# Designing a nanobody against ribonuclease H

The target is a bacterial ribonuclease H: MEPGSFVIYSDGSALRNPGPAGCGWVVLSSGKVVYEGFESIGHATNQVAEILAAAHGLNNLPANSSIDVHTDSLYVVQTMKGAFKKKANIEHWVFLDEAVRRHASVRFHHVKGHAGHDMNERADVLANKGSELSRKRLAAGS

The starting nanobody, numbered sequentially along its chain, is: QVQLVESGGGLVQVGGSLRLSCVVSGSIFRFYDVGWYRQAPGKRREMVADISYGGYTDYAGSVKGRFTISRDNAKKTSYLQMNNVKPEDTGVYYCRLGEYPPYWGQGTQVTVSS

In silico complex, binder last:
């Protein structure tokens, strides 16, 4: 997979806050969906799920890319723009910062418009697959 | 580029023990779940064990109490300790990183002989 220009829509899901949680993302190139994914993240908060969704989306793309990340999490957007301080979730923020540094350019945006909300809904479906998997694993591994 | 390399397979006698390793190269490992799967000839690849990044484990019923999965985040490595092995444990063992898309290793052969 070659470096390029990509748009990510990422979303986190927790069945309770905190609770079984997951991450989902959809990646577009030239306006078309080219990749998608999800991860289970065990027992976590909504905030952790949102941070990790952005990080996993970035880490699944080739290094040195130019990326616009869209999320409905003002927590993620405002923190990555410098408006909020990283006082909690330190190791998760370190992981996202590392994912950002792999790339030539990463910008964060709050989800806008009908097309943005459609893609965010797709990312949400994927995140829910992750949180359902977390629920199953937590129940089995107790 | 993420690469997974399994090792530690080989021939083991019924009732014996074997330890498999999966080393992950690249920059990612920390917040990914790791799974071990196996495939016997003519059968589908099946889950054996899974470990979350937070340490929660899950096992196939056929291996519970005999196999133990673990991980070392500093070494980007997962281990599968196989104790009291049975003939039905024979197969190619694969490690997997992440859920979708999954990253797979090439596999390591385990053969249980009587």
């Amino acid at each position: 997979m070659e470096p390029g220009s990509f748009v990510i829509y990422s979303d986190g899901s927790a069945l309770r806050n905190p609770g079984p949680a997951g991450c989902g993302w959809v990646v577009l190139s030239s306006g078309k969906v080219v990749y998608e994914g999800f991860e289970s993240i065990g027992h976590a908060t909504n905030q952790v799920a949102e941070i990790l969704a952005a990080a996993h989306g970035l880490n699944n793309l080739p290094a040195n890319s130019s990326i616009d990340v869209h999320t409905d999490s003002l927590y993620v957007v405002q923190t990555m723009k410098g408006a909020f301080k990283k006082k909690a979730n330190i190791e998760h923020w370190v992981f996202l910062d590392e994912a950002v540094r792999r790339h030539a350019s990463v910008r964060f945006h709050h989800v806008k418009g009908h097309a943005g909300h459609d893609m965010n809904e797709r990312a949400d479906v994927l995140a829910n697959k992750g949180s359902e998997l977390s629920r199953k694993r937590l129940a089995a591994g107790s | 580029q993420v690469q997974l390399v399994e090792s530690g397979g080989g021939l083991v006698q019924v009732g014996g023990s074997l330890r498999l390793s999966c080393v992950v190269s690249g920059s990612i490992f920390r917040f990914y779940d790791v799974g071990w799967y196996r495939q016997a000839p003519g059968k589908r690849r099946e889950m054996v064990a899974d470990i979350s990044y937070g340490g929660y484990t899950d096992y196939a019923g056929s291996v519970k109490g005999r196999f133990t999965i673990s991980r070392d985040n500093a070494k980007k490595t997962s281990y599968l300790q196989m104790n009291n092995v049975k003939p039905e444990d024979t197969g190619v063992y694969y490690c997997r990183l992440g859920e979708y898309p999954p990253y797979w290793g090439q596999g390591t052969q385990v053969t249980v002989s009587s």

All structures and binding outcomes here are computer predictions, not measurements.

## CDR3 on the target's strand, and CDR2 on a helix

Does the nanobody hold the target more tightly with tryptophan in place of its Glu99? Seemingly not; its predicted grip loosens sharply. In the parent, the best design so far, this CDR3 glutamate lies against the target's Phe38, Glu39 and Leu133 and forms a salt bridge with its Arg137. A bulky, neutral ring cannot keep that bridge, which may be why no reliable pose emerges.

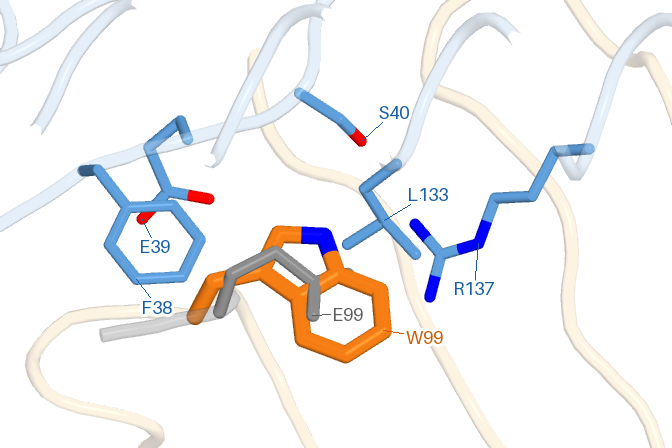
Tryptophan in place of Glu99, overlaid on the parent's pose near the target's Glu39 and Arg137, with the old side chain gray, the new one orange and target residues blue. These views use one predicted model apiece and draw its polar contacts as dashes; some don't hold up in repeat predictions, and the text doesn't count them.

Should threonine in place of Gly98, with tryptophan in place of Tyr100, be avoided? Yes, predicted binding drops steeply. Gly98 only grazes the target's Glu39, while Tyr100 rests on target residues 36 to 38 and pairs backbone to backbone with Phe38. Either larger side chain could disturb that pairing.

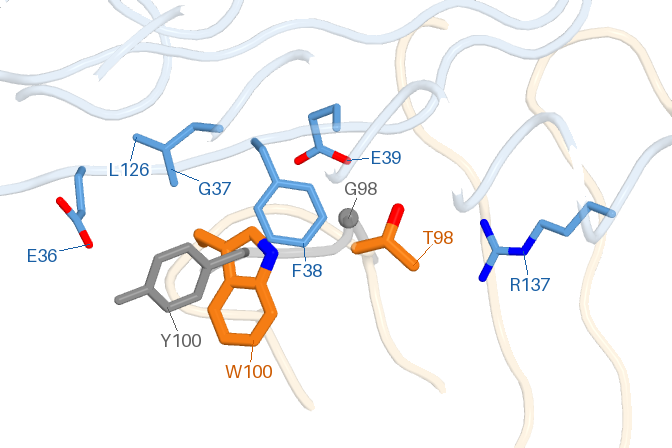
The mutations at 98 and 100, overlaid on the parent's pose beside the target's Glu36 to Glu39.

Does serine in place of Tyr56 make the binder stick better? No, it makes modelled binding much worse. This CDR2 ring leans on the target's helical Leu138, and serine is probably too small and polar to cover that hydrophobic side chain.

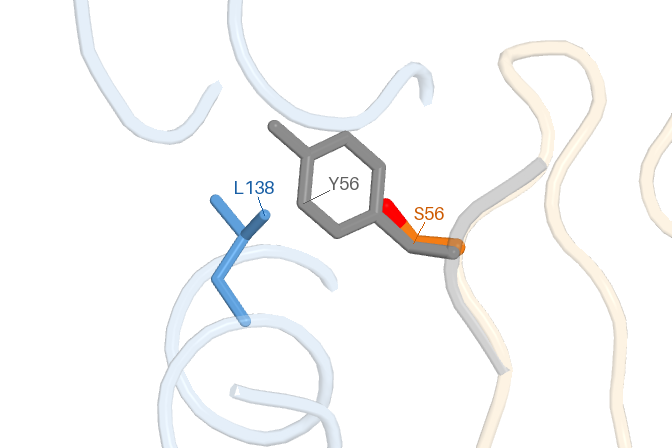
Serine in place of Tyr56, overlaid on the parent's pose by the target's Leu138.

## CDR1 and CDR3 around the target's Glu39

With asparagine in place of both Tyr32 and Asp33, does the nanobody bind more or less avidly? More avidly, the prediction suggests, and this variant becomes the parent. In CDR1, Tyr32 packs against the target's Glu39 and His56 and hydrogen-bonds to the latter, whereas Asn32 hardly reaches them. Asp33 bonds to the target's Ser40 and Arg137; Asn33 gives up that salt bridge and bonds to the Ser40 backbone. Removing a charge near the acidic Glu39 might help, but the contacts do not readily explain the gain.

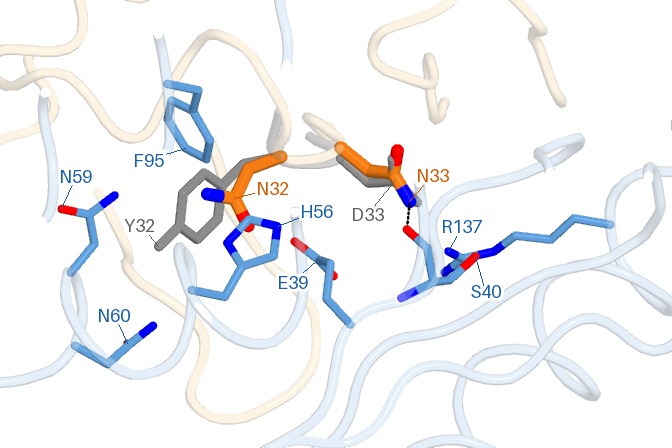
Asparagines at 32 and 33, near the target's Glu39, Ser40, His56 and Arg137.

Does the variant with aspartate in place of Glu99 hold on more tightly? Seemingly yes, in the model, and it is carried forward. The shorter acid keeps the salt bridge to the target's Arg137 and adds hydrogen bonds to the side chain and backbone of its Ser40. The binder's Asn33 also gains bonds to Glu39 and Ser40. This richer network plausibly outweighs the like charge of Glu39, which remains close.

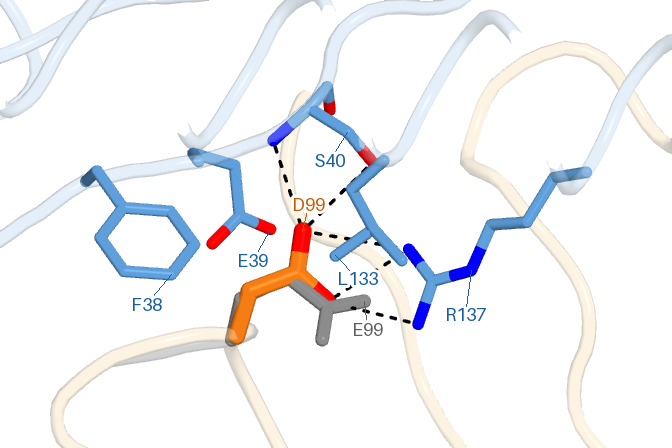
Aspartate in place of Glu99, among the target's Glu39, Ser40 and Arg137.

Should serine in place of Pro101 be avoided? Not necessarily; it is predicted to be neutral, and the parent stays. Proline packs against the target's Tyr35, which serine only brushes, but the binder's Tyr100 gains a backbone hydrogen bond to Tyr35. The changes may roughly cancel.

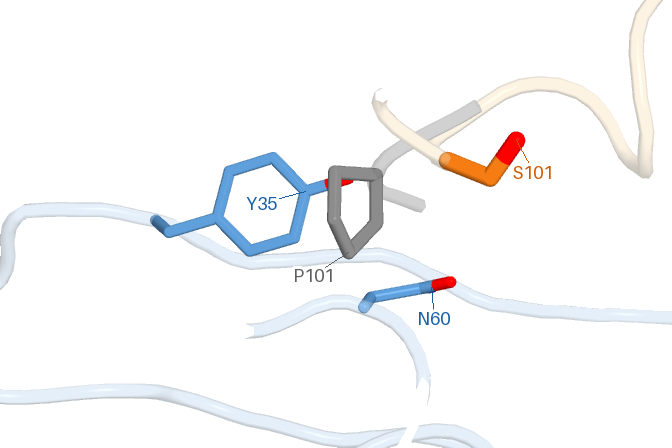
Serine in place of Pro101 near the target's Tyr35 and Asn60, with the parent overlaid on the new pose.

Do phenylalanine in place of Asn32 and arginine in place of Asp99 help the binder stick? No, computed binding is far worse. Asn32 has little contact to lose, whereas Asp99 bonds to the target's Ser40 and Arg137. Setting one arginine against another is the likelier problem, though neither mutation is tested alone.

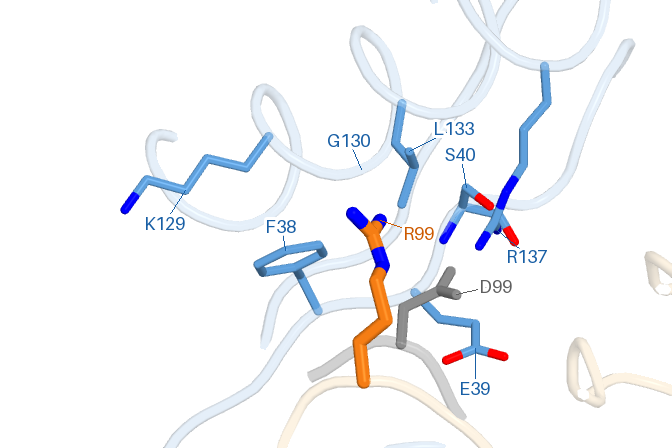
Arginine in place of Asp99, overlaid on the parent's pose near the target's Ser40, Lys129 and Arg137.

With threonine in place of Tyr100 and serine in place of Pro101, is binding more or less avid? More avid, by prediction, and both mutations enter the parent. Like tyrosine, Thr100 lies on the target's Gly37 and Phe38, but its hydroxyl can reach the Phe38 backbone, and its own backbone bonds to the target's Tyr35. Ser101 again makes little contact. Since that serine is neutral alone, threonine probably drives the gain, perhaps with its neighbor's help.

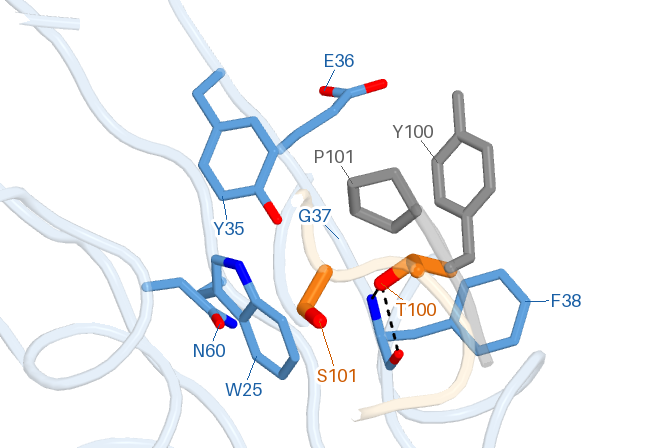
Thr100 and Ser101 beside the target's Tyr35, Gly37 and Phe38.

## The target's helical patch and neighboring strand

Do asparagine in place of Phe31 and glutamine in place of Tyr53 tighten the hold? Seemingly not; the predicted grip is far weaker. Phe31 in CDR1 nestles among the target's Leu52, Glu91, His92 and Phe95, while Tyr53 in CDR2 covers the target's Ile41 and bonds to its backbone. Small amides probably cannot replace so much ring surface.

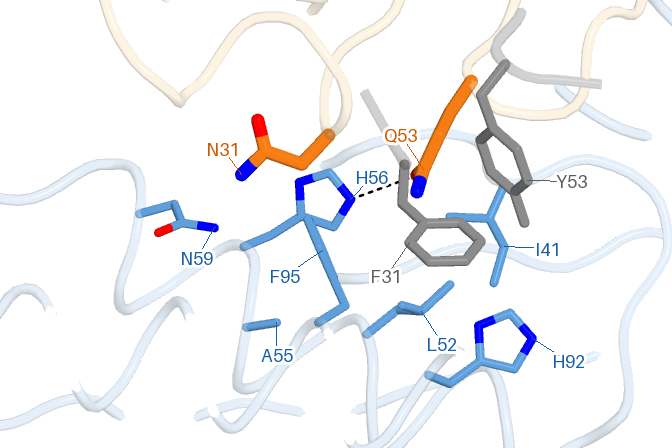
Asn31 and Gln53 with the target's Ile41, Leu52, His92 and Phe95.

Should leucine in place of Phe31, with alanine in place of Tyr53, be avoided? Yes, modelled binding falls heavily. Leucine is hydrophobic but lacks a flat ring to set against the target's His92 and Phe95, and alanine offers its Ile41 neither much cover nor a side-chain hydrogen bond. Either loss could be responsible.

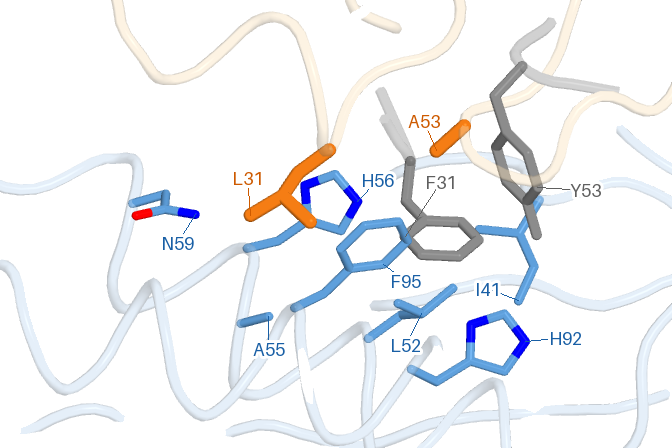
Leu31 and Ala53 with the target's Ile41, Leu52, His92 and Phe95.

Do histidine in place of Arg30 and proline in place of Gly98 make the binder stick better? No, they are predicted to make binding much worse. Arg30 lies against the target's Phe95, and Gly98 just skims its Glu39. Histidine has less reach, and proline could distort the CDR3 backbone immediately before Asp99, but the two effects cannot be separated.

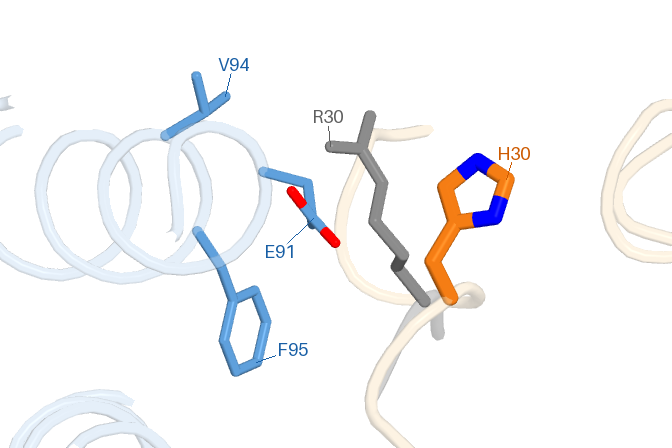
Histidine in place of Arg30, near the target's Glu91, Val94 and Phe95.

With isoleucine in place of Thr100, does the nanobody bind more or less avidly? Far less avidly, the model indicates. Isoleucine branches like threonine but is larger and lacks the hydroxyl that bonds to the target's Phe38 backbone. Tyrosine is tolerated here earlier, so size alone is an unlikely cause; a branched side chain may need that bond to sit well against the strand.

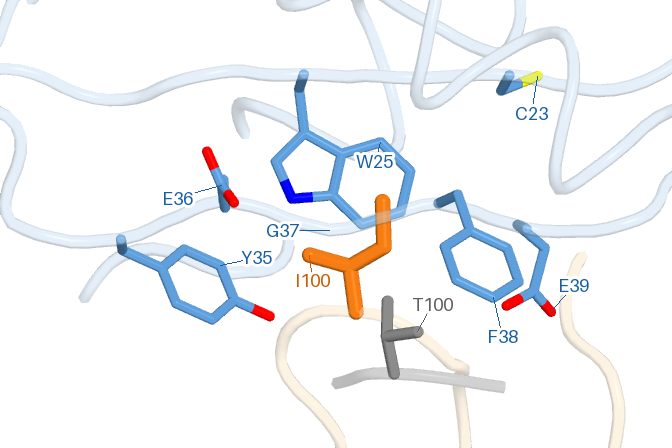
Isoleucine in place of Thr100, overlaid on the parent's pose by the target's Tyr35, Gly37 and Phe38.

Does the variant with aspartate in place of Asn32 hold on more tightly? Seemingly not; its computed grip loosens greatly. Asn32 has only glancing contact with the target's Glu39, His56 and Phe95. Aspartate has nearly the same shape, which points to its charge, probably repelled by Glu39.

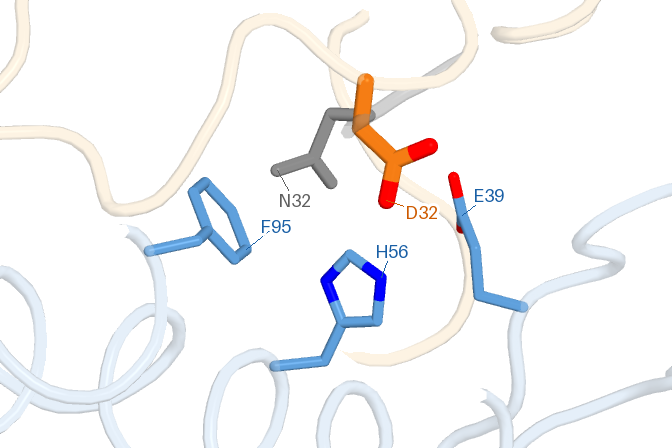
Aspartate in place of Asn32, overlaid on the parent's pose near the target's Glu39, His56 and Phe95.

Should serine in place of Phe31, with asparagine in place of Tyr56, be avoided? Yes, expected binding drops sharply. The variant removes one ring from the target's Leu52 and Phe95 patch and another from its Leu138. Shrinking position 56 is already costly alone, so the share due to Ser31 is unknown.

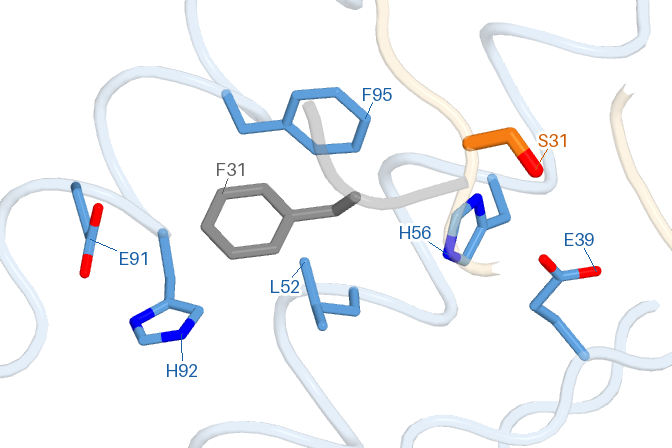
Serine in place of Phe31, near the target's Leu52, His92 and Phe95.

## The flanks of CDR1, and CDR2

Do glycine in place of Ser27 and leucine in place of Arg30 help the binder stick? No, predicted binding is worse. Glycine loses Ser27's hydrogen bond to the target's Glu98, and leucine scarcely meets the Phe95 that arginine packs against. The binder's Ser101 gains a bond to the target's Asn60, apparently too little to compensate.

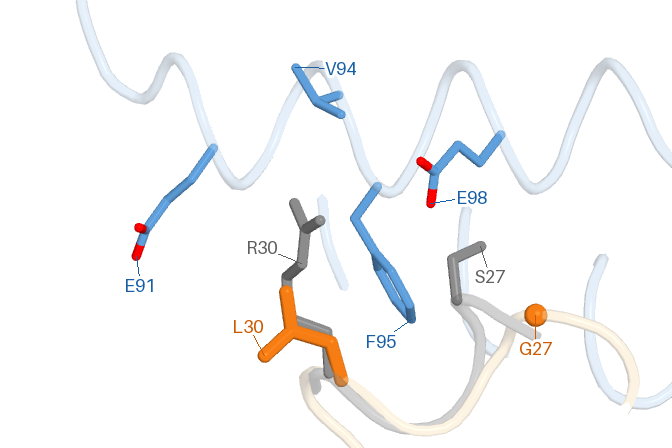
Gly27 and Leu30 facing the target's Glu91, Phe95 and Glu98.

With tyrosine in place of Asn32 and glutamate in place of Asp50, is binding more or less avid? More avid, it seems from the model, and this variant becomes the parent. Where asparagine makes little contact, the restored tyrosine spreads over the target's His56, Asn59, Asn60 and Phe95 and hydrogen-bonds to Asn60, a different fit from the starting design's. Glu50 keeps Asp50's salt bridge to the target's Arg137, while a few hydrogen bonds elsewhere disappear. The ring's packing is a plausible benefit, but the longer acid may also contribute.

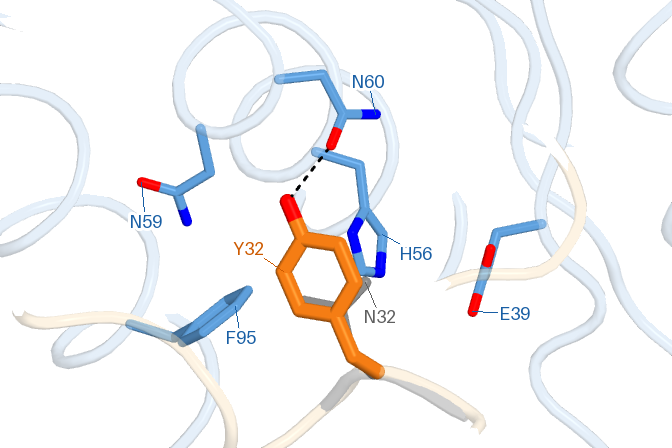
Tyrosine in place of Asn32, with the target's His56, Asn59, Asn60 and Phe95.

Do aspartate in place of Ser27 and glycine in place of Tyr53 tighten the hold? Seemingly not; the predicted grip weakens drastically. Ser27 now only grazes the target's Glu98 and Arg102, and an acid there could be repelled by Glu98. Glycine removes Tyr53's packing and hydrogen bond at the target's Ile41. Either could account for the decline.

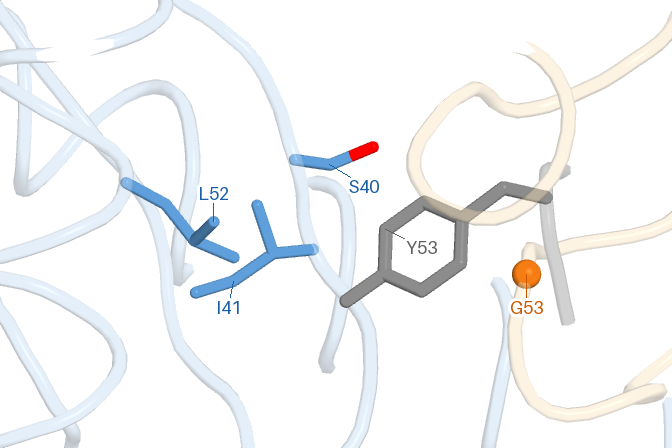
Glycine in place of Tyr53, near the target's Ser40, Ile41 and Leu52.

## What the target asks of a binder

The best design overall, predicted to bind far better than the start, carries Asn33, Glu50, Asp99, Thr100 and Ser101, with tyrosine back at 32: QVQLVESGGGLVQVGGSLRLSCVVSGSIFRFYNVGWYRQAPGKRREMVAEISYGGYTDYAGSVKGRFTISRDNAKKTSYLQMNNVKPEDTGVYYCRLGDTSPYWGQGTQVTVSS

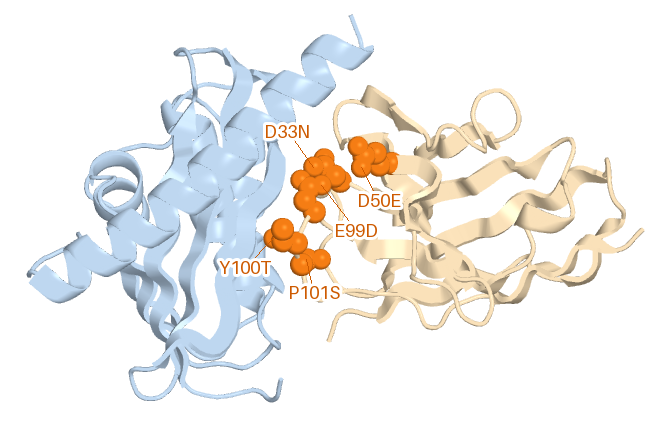
The whole final complex, with the target pale blue, the binder pale orange and side chains that differ from the start as orange spheres.

Along the target's strand, the predictions favor short, polar side chains that can reach its backbone: the binder's Asp99 and Asn33 at the target's Glu39 and Ser40, and its Thr100 at Phe38. They also favor acids at binder positions 50 and 99 to meet the target's Arg137. Position 101 accepts proline or serine.

Around that polar center, they favor aromatic rings: the binder's Phe31 on the target's Leu52, His92 and Phe95, Tyr32 by His56 and Asn60, Tyr53 on Ile41, and Tyr56 on Leu138. Of these, only position 56 is tested by removing its ring alone, and asparagine also serves at 32.

The predictions weigh against tryptophan at binder position 99, isoleucine at 100, aspartate at 32 and serine at 56. Less certainly, because these mutations come in pairs, they discourage arginine at 99 and replacing the binder's Arg30, Phe31, Tyr53 or Gly98.